Student: A tyrosine on one of the target's strands stands out in this site, with leucines in the loops nearby. The target is an SmpA / OmlA family protein from the Bacteroidota/Chlorobiota group: MRMFLWILGVMLLSACQKTEVKLANFDKNLWQSDSKGCKNTRLQMLISLEKQKEKLLGLSQEKVTEILGKPDRQDLQKRNAKRFVYYVSEGLQCGKGTNEGIALILQFGALNYVSEIYRNRYE

We start from this 72-residue minibinder: SEARRIADRILDRHKQDPDEIVEFLVELVKEEVPDGELQERLIRQIFVMRARGVEALERFLERFLDWIEAHQ

This is the structural model for those sequences.
């Protein structure tokens, strides 16, 4: 019975994933140096980060902050849900008159784990 | 088991909110798996399965229930 439980536990996980979350080819200091996204450095990093977005699903707010740094904005939503907003490109937040900026959004659900990750256009 | 009974009610609703499944699964994992690296990995996997689709969540729930019942 114990050997069967161990085998099932491994099969349920379906993965040889490490518990430590590390983004490949990601420089946190470089990401943070472009707070508000006005230097477009985050934009240059975005595709690589998005290819790894499953690594960020199910993380706590504390763990996301350790990996990506403080968000540029936190939006509170109904039912204790929250969004972390990272501005990725130039937009109105930079004093520019355009409304075409891109942000990366990490959505936290009611349980306070990252449930969705997507980009959004600010108009 | 009570967990199976609740899960069967959730799964019988074909047009269901995947977040209901996620909430139930996260609660089950916290009840059945001690705090630590395994619990954290399972919670992350739940949200990975949610992102892949409701069918992946349902399969994960069934397998986790099988595991719980075999553990008892």
């Amino acid at each position: 019975m114990r050997m069967f439980l161990w085998i099932l536990g491994v099969m349920l996980l379906s993965a040889c994933q490490k518990t430590e979350v590390k983004l490949a080819n990601f420089d946190k200091n470089l990401w943070q140096s472009d707070s508000k996204g006005c230097k477009n450095t985050r934009l240059q990093m975005l595709i690589s980060l998005e290819k790894q977005k499953e690594k960020l699903l199910g993380l706590s707010q504390e763990k996301v902050t350790e990996i990506l740094g403080k968000p540029d904005r936190q939006d509170l939503q109904k039912r204790n849900a929250k969004r972390f907003v990272y501005y990725v490109s130039e937009g109105l937040q930079c004093g520019k008159g355009t409304n075409e900026g891109i942000a990366l959004i990490l959505q936290f659900g009611a349980l306070n784990y990252v449930s969705e990750i997507y980009r959004n256009r600010y108009e | 088991s009570e967990a199976r009974r609740i899960a069967d009610r959730i799964l019988d609703r074909h047009k269901q909110d995947p977040d209901e499944i996620v909430e139930f699964l996260v609660e089950l994992v916290k009840e059945e798996v001690p705090d630590g690296e395994l619990q954290e990995r399972l919670i992350r996997q739940i949200f990975v399965m949610r992102a892949r689709g409701v069918e992946a969540l349902e399969r994960f729930l069934e397998r986790f229930l099988d595991w719980i019942e075999a553990h008892q």

How do they meet?

Tutor: All structures and binding effects here are predictions from computer-built interfaces, not measurements. That tyrosine is Tyr113, which meets the binder's Lys30, Ile43 and Phe47. The binder's third helix also reaches the target's Leu57, Glu54 and Glu116, while its second helix rests on Leu111. Each design edits the parent sequence, the best binder so far, and is compared with it.

Student: What happens with Val26 to Leu, Gln45 to Arg and Arg50 to Glu?

Tutor: They are expected to hurt badly, and no reliable binding pose emerges. In the parent sequence, Val26 lies against the target's Leu111, while Arg50 hydrogen-bonds to the backbone of its Ser115 and forms a salt bridge with Glu116. Glutamate could repel that acidic partner, but this design cannot separate the edits.

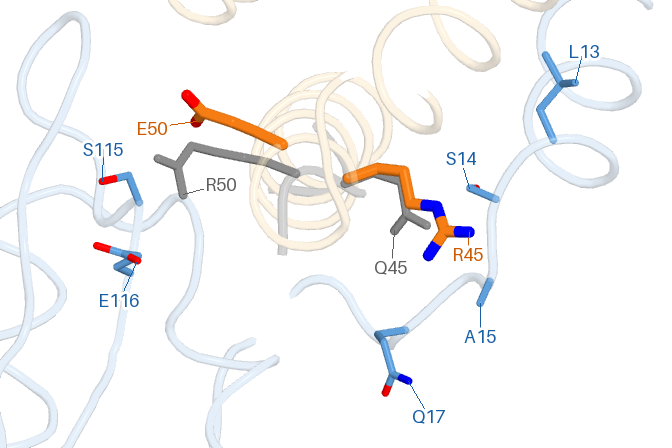
Arg50 to Glu and Gln45 to Arg near target Leu13, Ser115 and Glu116, with old side chains gray, new ones orange and target residues blue. Throughout, dashed lines are the polar contacts of just the one model drawn; only those that persist from model to model count as bonds in the text.

Student: And Arg50 to Thr alone?

Tutor: That is expected to hurt greatly. The links to the target's Ser115 and Glu116 vanish, the binder shifts, and its Glu37 leaves the target's Thr19. Threonine is short and uncharged, so arginine's reach and positive charge probably both matter.

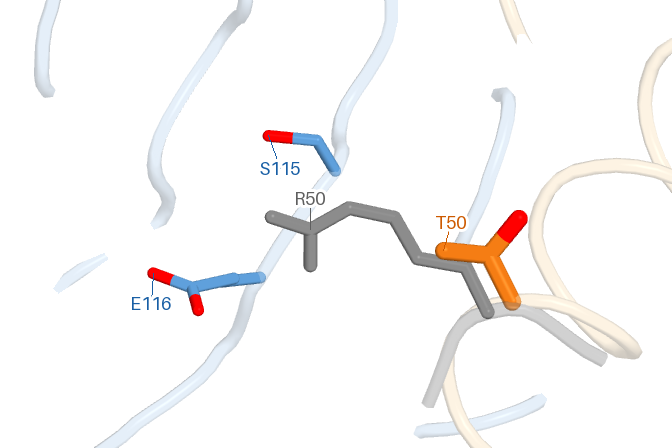
Arg50 to Thr, with target Ser115 and Glu116.

Student: What about Arg50 to Lys, Arg52 to Lys and Arg63 to Tyr?

Tutor: The set is expected to hurt. Lys50 only grazes the target's Ser115, and Lys52 keeps a faint contact with Glu54 where arginine makes a salt bridge. As the pose moves, position 63 trades the target's Leu12 for Met3, Phe4 and Ile7. Charge alone may not replace arginine's broad hydrogen-bonding tip, though the tyrosine could share the blame.

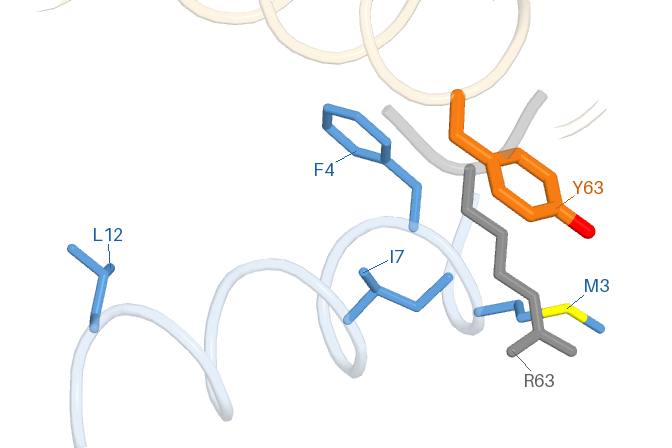
Arg63 to Tyr, with target Met3, Phe4, Ile7 and Leu12.

Student: How does Phe64 to Trp fare, in the fourth helix?

Tutor: It is expected to hurt. Neither ring touches the target consistently, yet the binder moves: its Val33 meets the target's Trp6, and Arg50 loses Ser115 and Glu116. The larger ring may disturb how the binder's helices fit together.

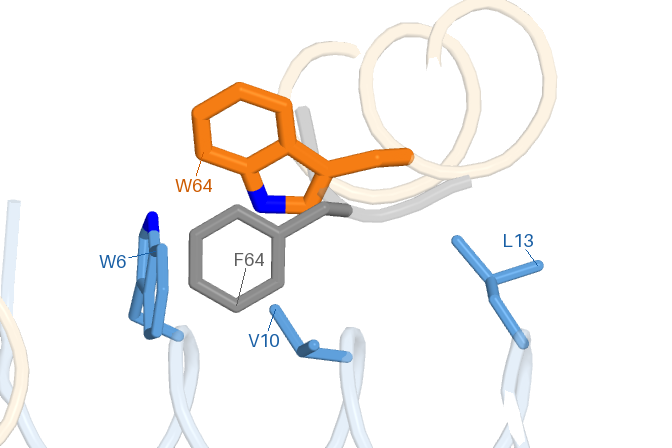
Phe64 to Trp near target Trp6, Val10 and Leu13, with the old binder laid onto the new pose.

Student: Glu27 to Lys, in the second helix?

Tutor: This edit is expected to help, and it joins the parent sequence. Neither residue has a lasting target contact. The binder's Gln45 now packs against the target's Leu13, but that hardly explains the gain.

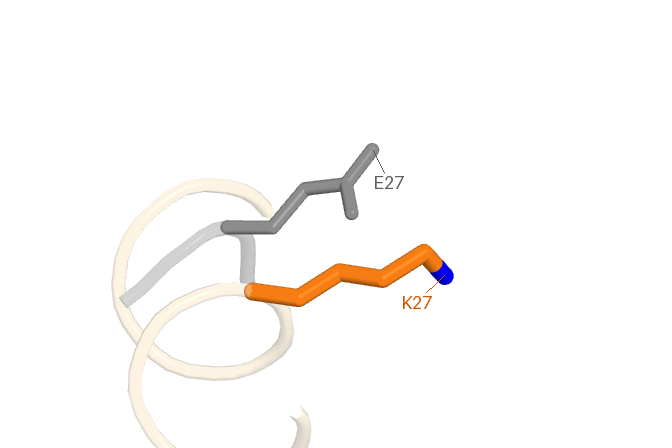
Glu27 to Lys, with no target residue close enough to draw.

Student: Then Asp12 to Ala, Glu32 to Gln, Phe47 to Tyr and Glu58 to Gln?

Tutor: Together they are expected to help, and all are carried forward. Tyr47 covers the same target patch as phenylalanine: Leu57, Gly58, Tyr113 and Ser115. The other edits remove negative charges away from the interface, and Gln45 loses the target's Leu13. The contacts do not reveal which edit helps.

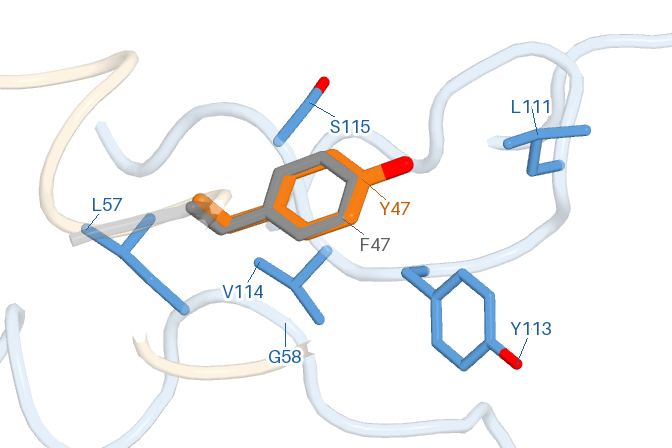
Phe47 to Tyr, with target Leu57, Gly58, Tyr113 and Ser115.

Student: What comes of Arg41 to Leu, Arg44 to His and Val48 to Trp?

Tutor: They are expected to hurt severely. Position 41 moves from the target's Thr19 to Leu13 and Cys16. His44 hydrogen-bonds to the backbone of the target's Thr19 and Leu57, replacing arginine's packing on Val21, Gly58 and Leu59. Trp48 gives up valine's contact with Leu57, perhaps because it is too bulky, and Arg50 loses its salt bridge. The new hydrogen bonds apparently do not compensate.

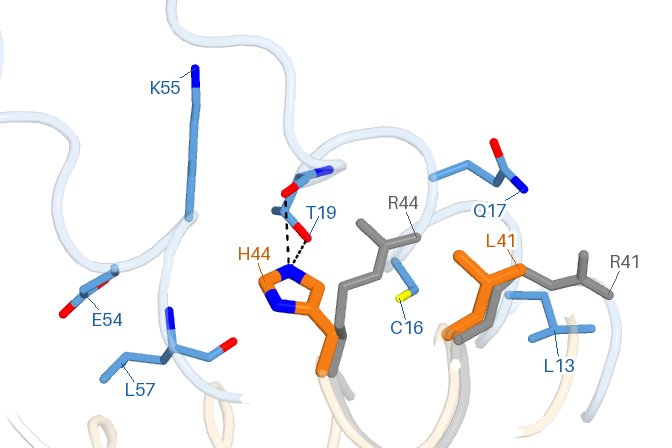
Arg44 to His and Arg41 to Leu near target Leu13, Cys16, Thr19 and Leu57, with the old binder laid onto the new pose.

Student: And Lys30 to Leu?

Tutor: It is expected to hurt. Lysine hydrogen-bonds to the target's Tyr113, whereas leucine merely brushes it. A long side chain with a polar tip seems to suit this spot.

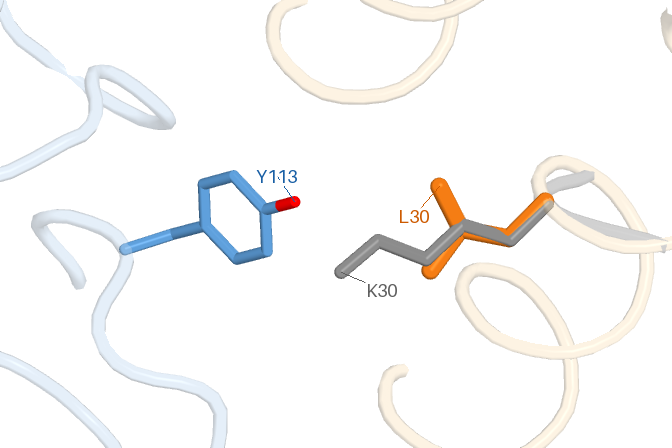
Lys30 to Leu beside target Tyr113, with the old binder laid onto the new pose.

Student: Suppose we combine Glu23 to Gln, Lys30 to Ser and Tyr47 to Phe.

Tutor: That combination is expected to hurt. Gln23 loosens the contact with the target's Leu111, and Ser30 loses Tyr113, probably for lack of reach. Phe47 keeps the same partners, while the pose shifts and the binder's Trp67 meets the target's Ile7. Losing Lys30 fits the previous result, but may not be the whole cause.

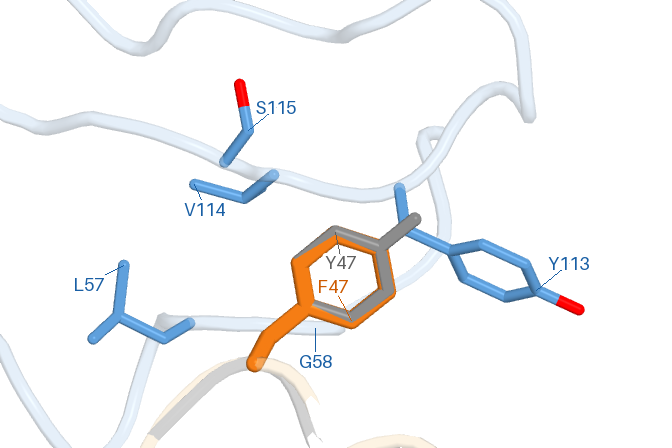
Tyr47 to Phe near target Leu57, Gly58, Tyr113 and Ser115, with the old binder laid onto the new pose.

Student: What about Ile43 to Gln, Arg44 to Lys and Arg52 to Thr?

Tutor: These are expected to hurt a great deal, leaving the binder without a dependable placement. The original residues meet the target's Tyr113, the loop around Gly58, and Glu54, respectively. Glutamine is more polar than isoleucine and threonine cannot form a salt bridge, so several losses are plausible.

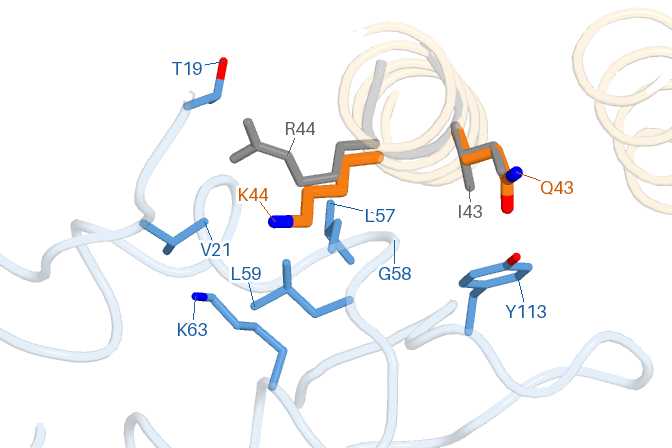
Arg44 to Lys and Ile43 to Gln near target Val21, Gly58, Leu59 and Tyr113, laid onto the earlier pose.

Student: Glu23 to Leu, Arg41 to His, Val48 to Leu and Ala51 to Phe?

Tutor: Again the edits are expected to hurt badly, with no trustworthy pose. In the parent sequence, Glu23 meets the target's Leu111 and Arg41 its Thr19, while Val48 and, faintly, Ala51 touch Leu57. Enlarging both of those last residues might crowd that leucine.

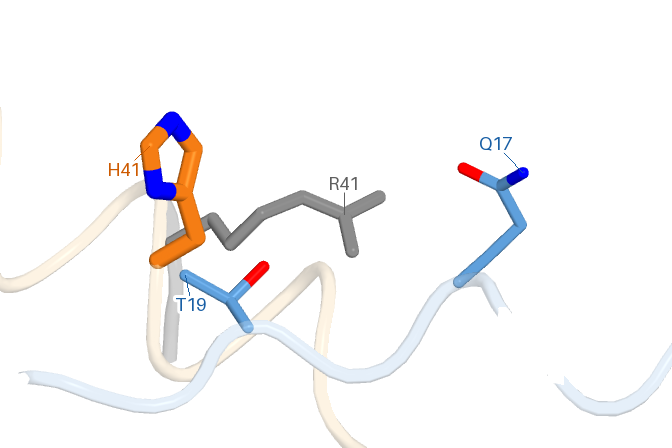
Arg41 to His near target Gln17 and Thr19, laid onto the earlier pose.

Student: What does Arg44 to Asn do alone?

Tutor: It is expected to make little difference, so the parent sequence stays. Asparagine swaps packing on the target's Val21, Gly58 and Leu59 for hydrogen bonds to the backbone of Glu54 and Leu57, and the binder's Ile43 picks up Gly58. The exchange looks even, so this position apparently needs no positive charge.

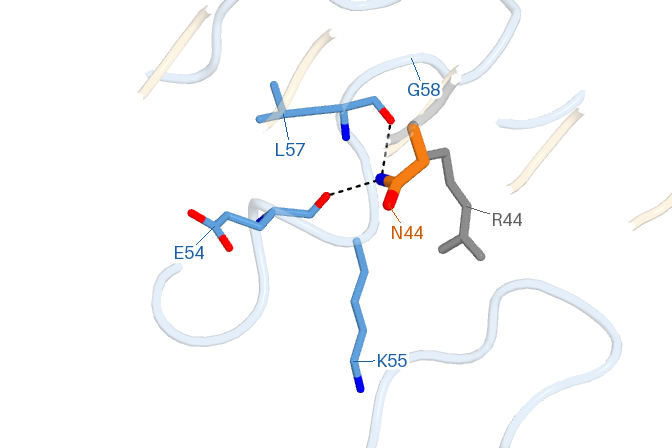
Arg44 to Asn near target Glu54, Leu57 and Gly58, with the old binder laid onto the new pose.

Student: And Val26 to Asn, Arg44 to Leu, Tyr47 to Glu and Ala51 to Lys?

Tutor: The group is expected to hurt greatly, and no convincing complex forms. Glutamate replaces the ring lying across the target's Leu57 and Tyr113, and asparagine replaces the valine against Leu111. Polar groups probably suit those greasy surfaces poorly, though no edit is isolated.

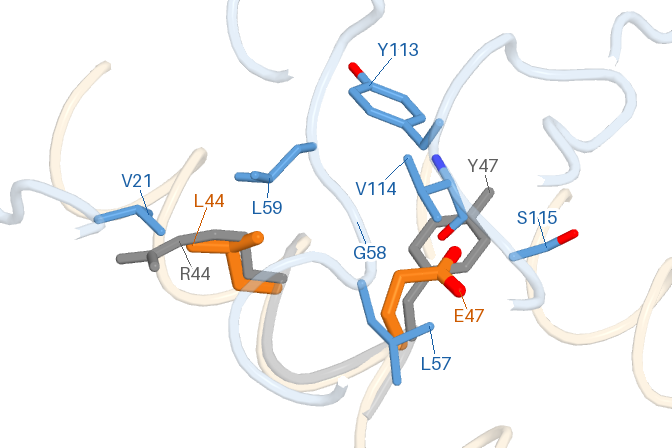
Arg44 to Leu and Tyr47 to Glu near target Leu57, Gly58, Leu59 and Tyr113, laid onto the earlier pose.

Student: How about Gln45 to Arg by itself?

Tutor: It is expected to leave binding about the same, and is not kept. Glutamine has no stable contact here, and arginine just skims the target's Ala15. Elsewhere, the binder's Glu37 hydrogen-bonds to the target's Thr19, and Trp67 meets its Met11. This suggests the first design suffers mainly from its other edits.

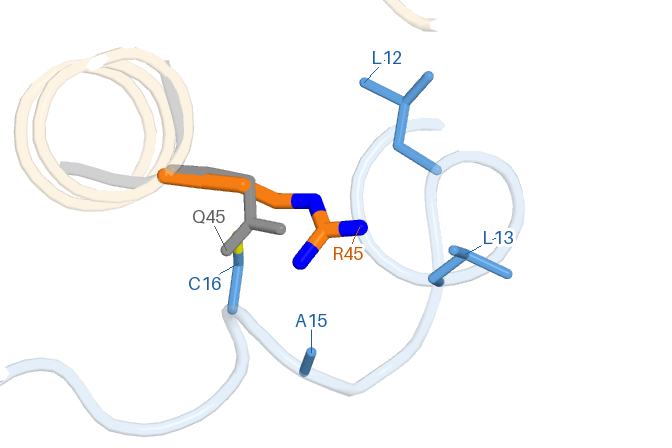
Gln45 to Arg near target Leu13 and Ala15, with the old binder laid onto the new pose.

Student: Ile43 to Leu?

Tutor: That is expected to hurt severely, with no reliable pose remaining. Isoleucine packs against the target's Tyr113. Leucine has the same size and greasiness but branches farther from the backbone, so shape is the likely issue.

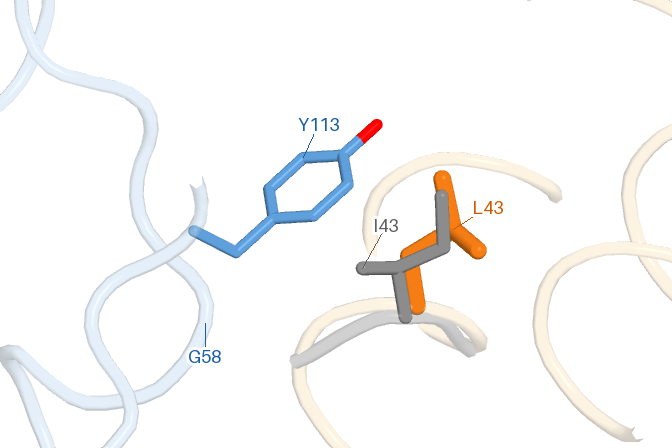
Ile43 to Leu near target Gly58 and Tyr113, laid onto the earlier pose.

Student: What of Gln16 to Asp, Ile46 to Ala and Arg63 to Lys?

Tutor: They are expected to help, and this becomes the parent sequence. None of these positions holds a target contact before or after. However, the binder's Val26 now also reaches the target's Tyr113, and Lys27 meets Leu111. The second helix may settle closer, but no single edit can be credited.

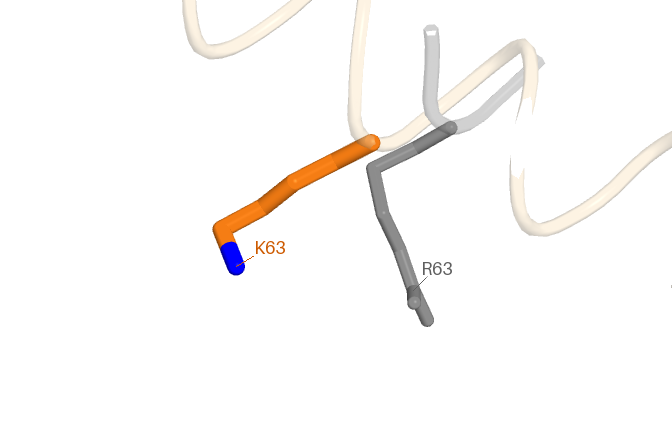
Arg63 to Lys, with no target residue close enough to draw.

Student: And Ile43 to Val?

Tutor: This is expected to be roughly neutral, so isoleucine stays. Valine still packs on the target's Tyr113, while the binder's Arg41 gains the target's Ala15 and Ala70 gains Phe4. Valine and isoleucine both branch next to the backbone, which may be why valine is tolerated and leucine is not.

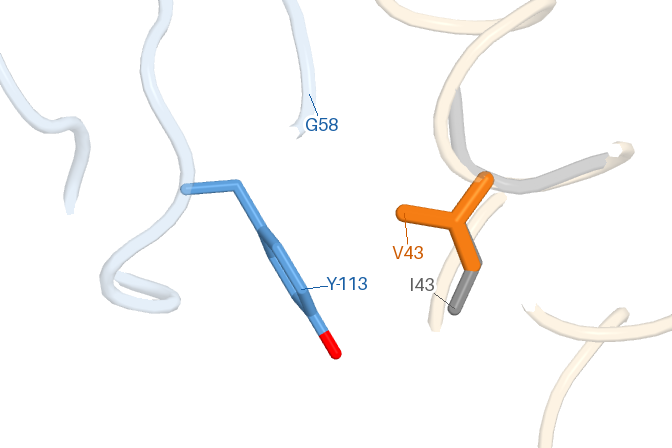
Ile43 to Val near target Gly58 and Tyr113, with the old binder laid onto the new pose.

Student: What about Val26 to Ala, Glu37 to Phe and Ile43 to Tyr?

Tutor: They are expected to hurt badly, and the binder finds no credible placement. Alanine offers less surface to the target's Leu111 and Tyr113, phenylalanine replaces the glutamate at its Thr19, and tyrosine may overfill isoleucine's spot. Any of these could contribute.

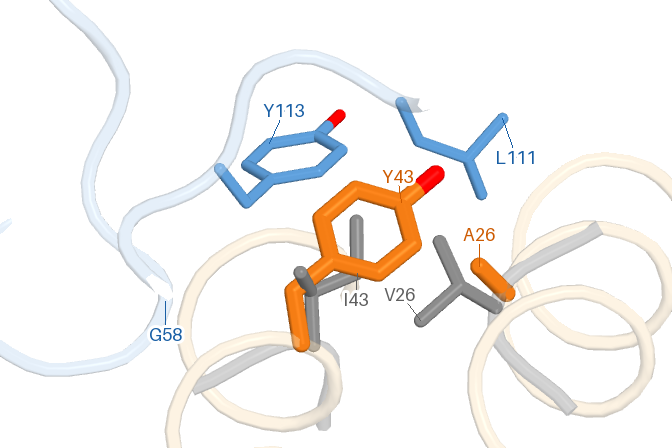
Ile43 to Tyr and Val26 to Ala near target Gly58, Leu111 and Tyr113, laid onto the earlier pose.

Student: Which design comes out best overall?

Tutor: The one carrying Asp12 to Ala, Gln16 to Asp, Glu27 to Lys, Glu32 to Gln, Ile46 to Ala, Phe47 to Tyr, Glu58 to Gln and Arg63 to Lys. It is predicted to bind far better than the start, with a confidently modelled interface: SEARRIADRILARHKDDPDEIVEFLVKLVKEQVPDGELQERLIRQAYVMRARGVEALQRFLEKFLDWIEAHQ

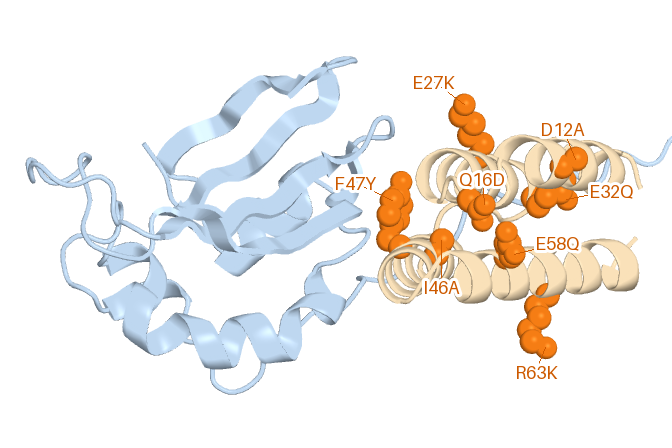
The final complex, with the target pale blue, the binder pale orange and side chains that differ from the start as orange spheres.

Student: So what does this target want from a binder?

Tutor: The predictions favor a close-fitting hydrophobic center on the target's Leu57, Leu111 and Tyr113. The binder supplies an aromatic ring at 47, isoleucine or valine at 43, and valines at 26 and 48, although those valines are only ever replaced alongside other edits.

Around that center, they favor Arg50 for the target's Ser115 and Glu116 and, less certainly, Arg52 for Glu54. The binder's Glu23 and Lys27 flank the target's Leu111, while Glu37 and Glu40 meet Thr19. Lys30 is worth keeping, though its hydrogen bond is not among the final contacts. Position 44 accepts arginine or asparagine.

The predictions argue against shortening Arg50, placing leucine at 30 or 43, enlarging Phe64 and, more tentatively, adding bulk or charge at the center. The gains come from designs that preserve this center and mostly edit positions outside it.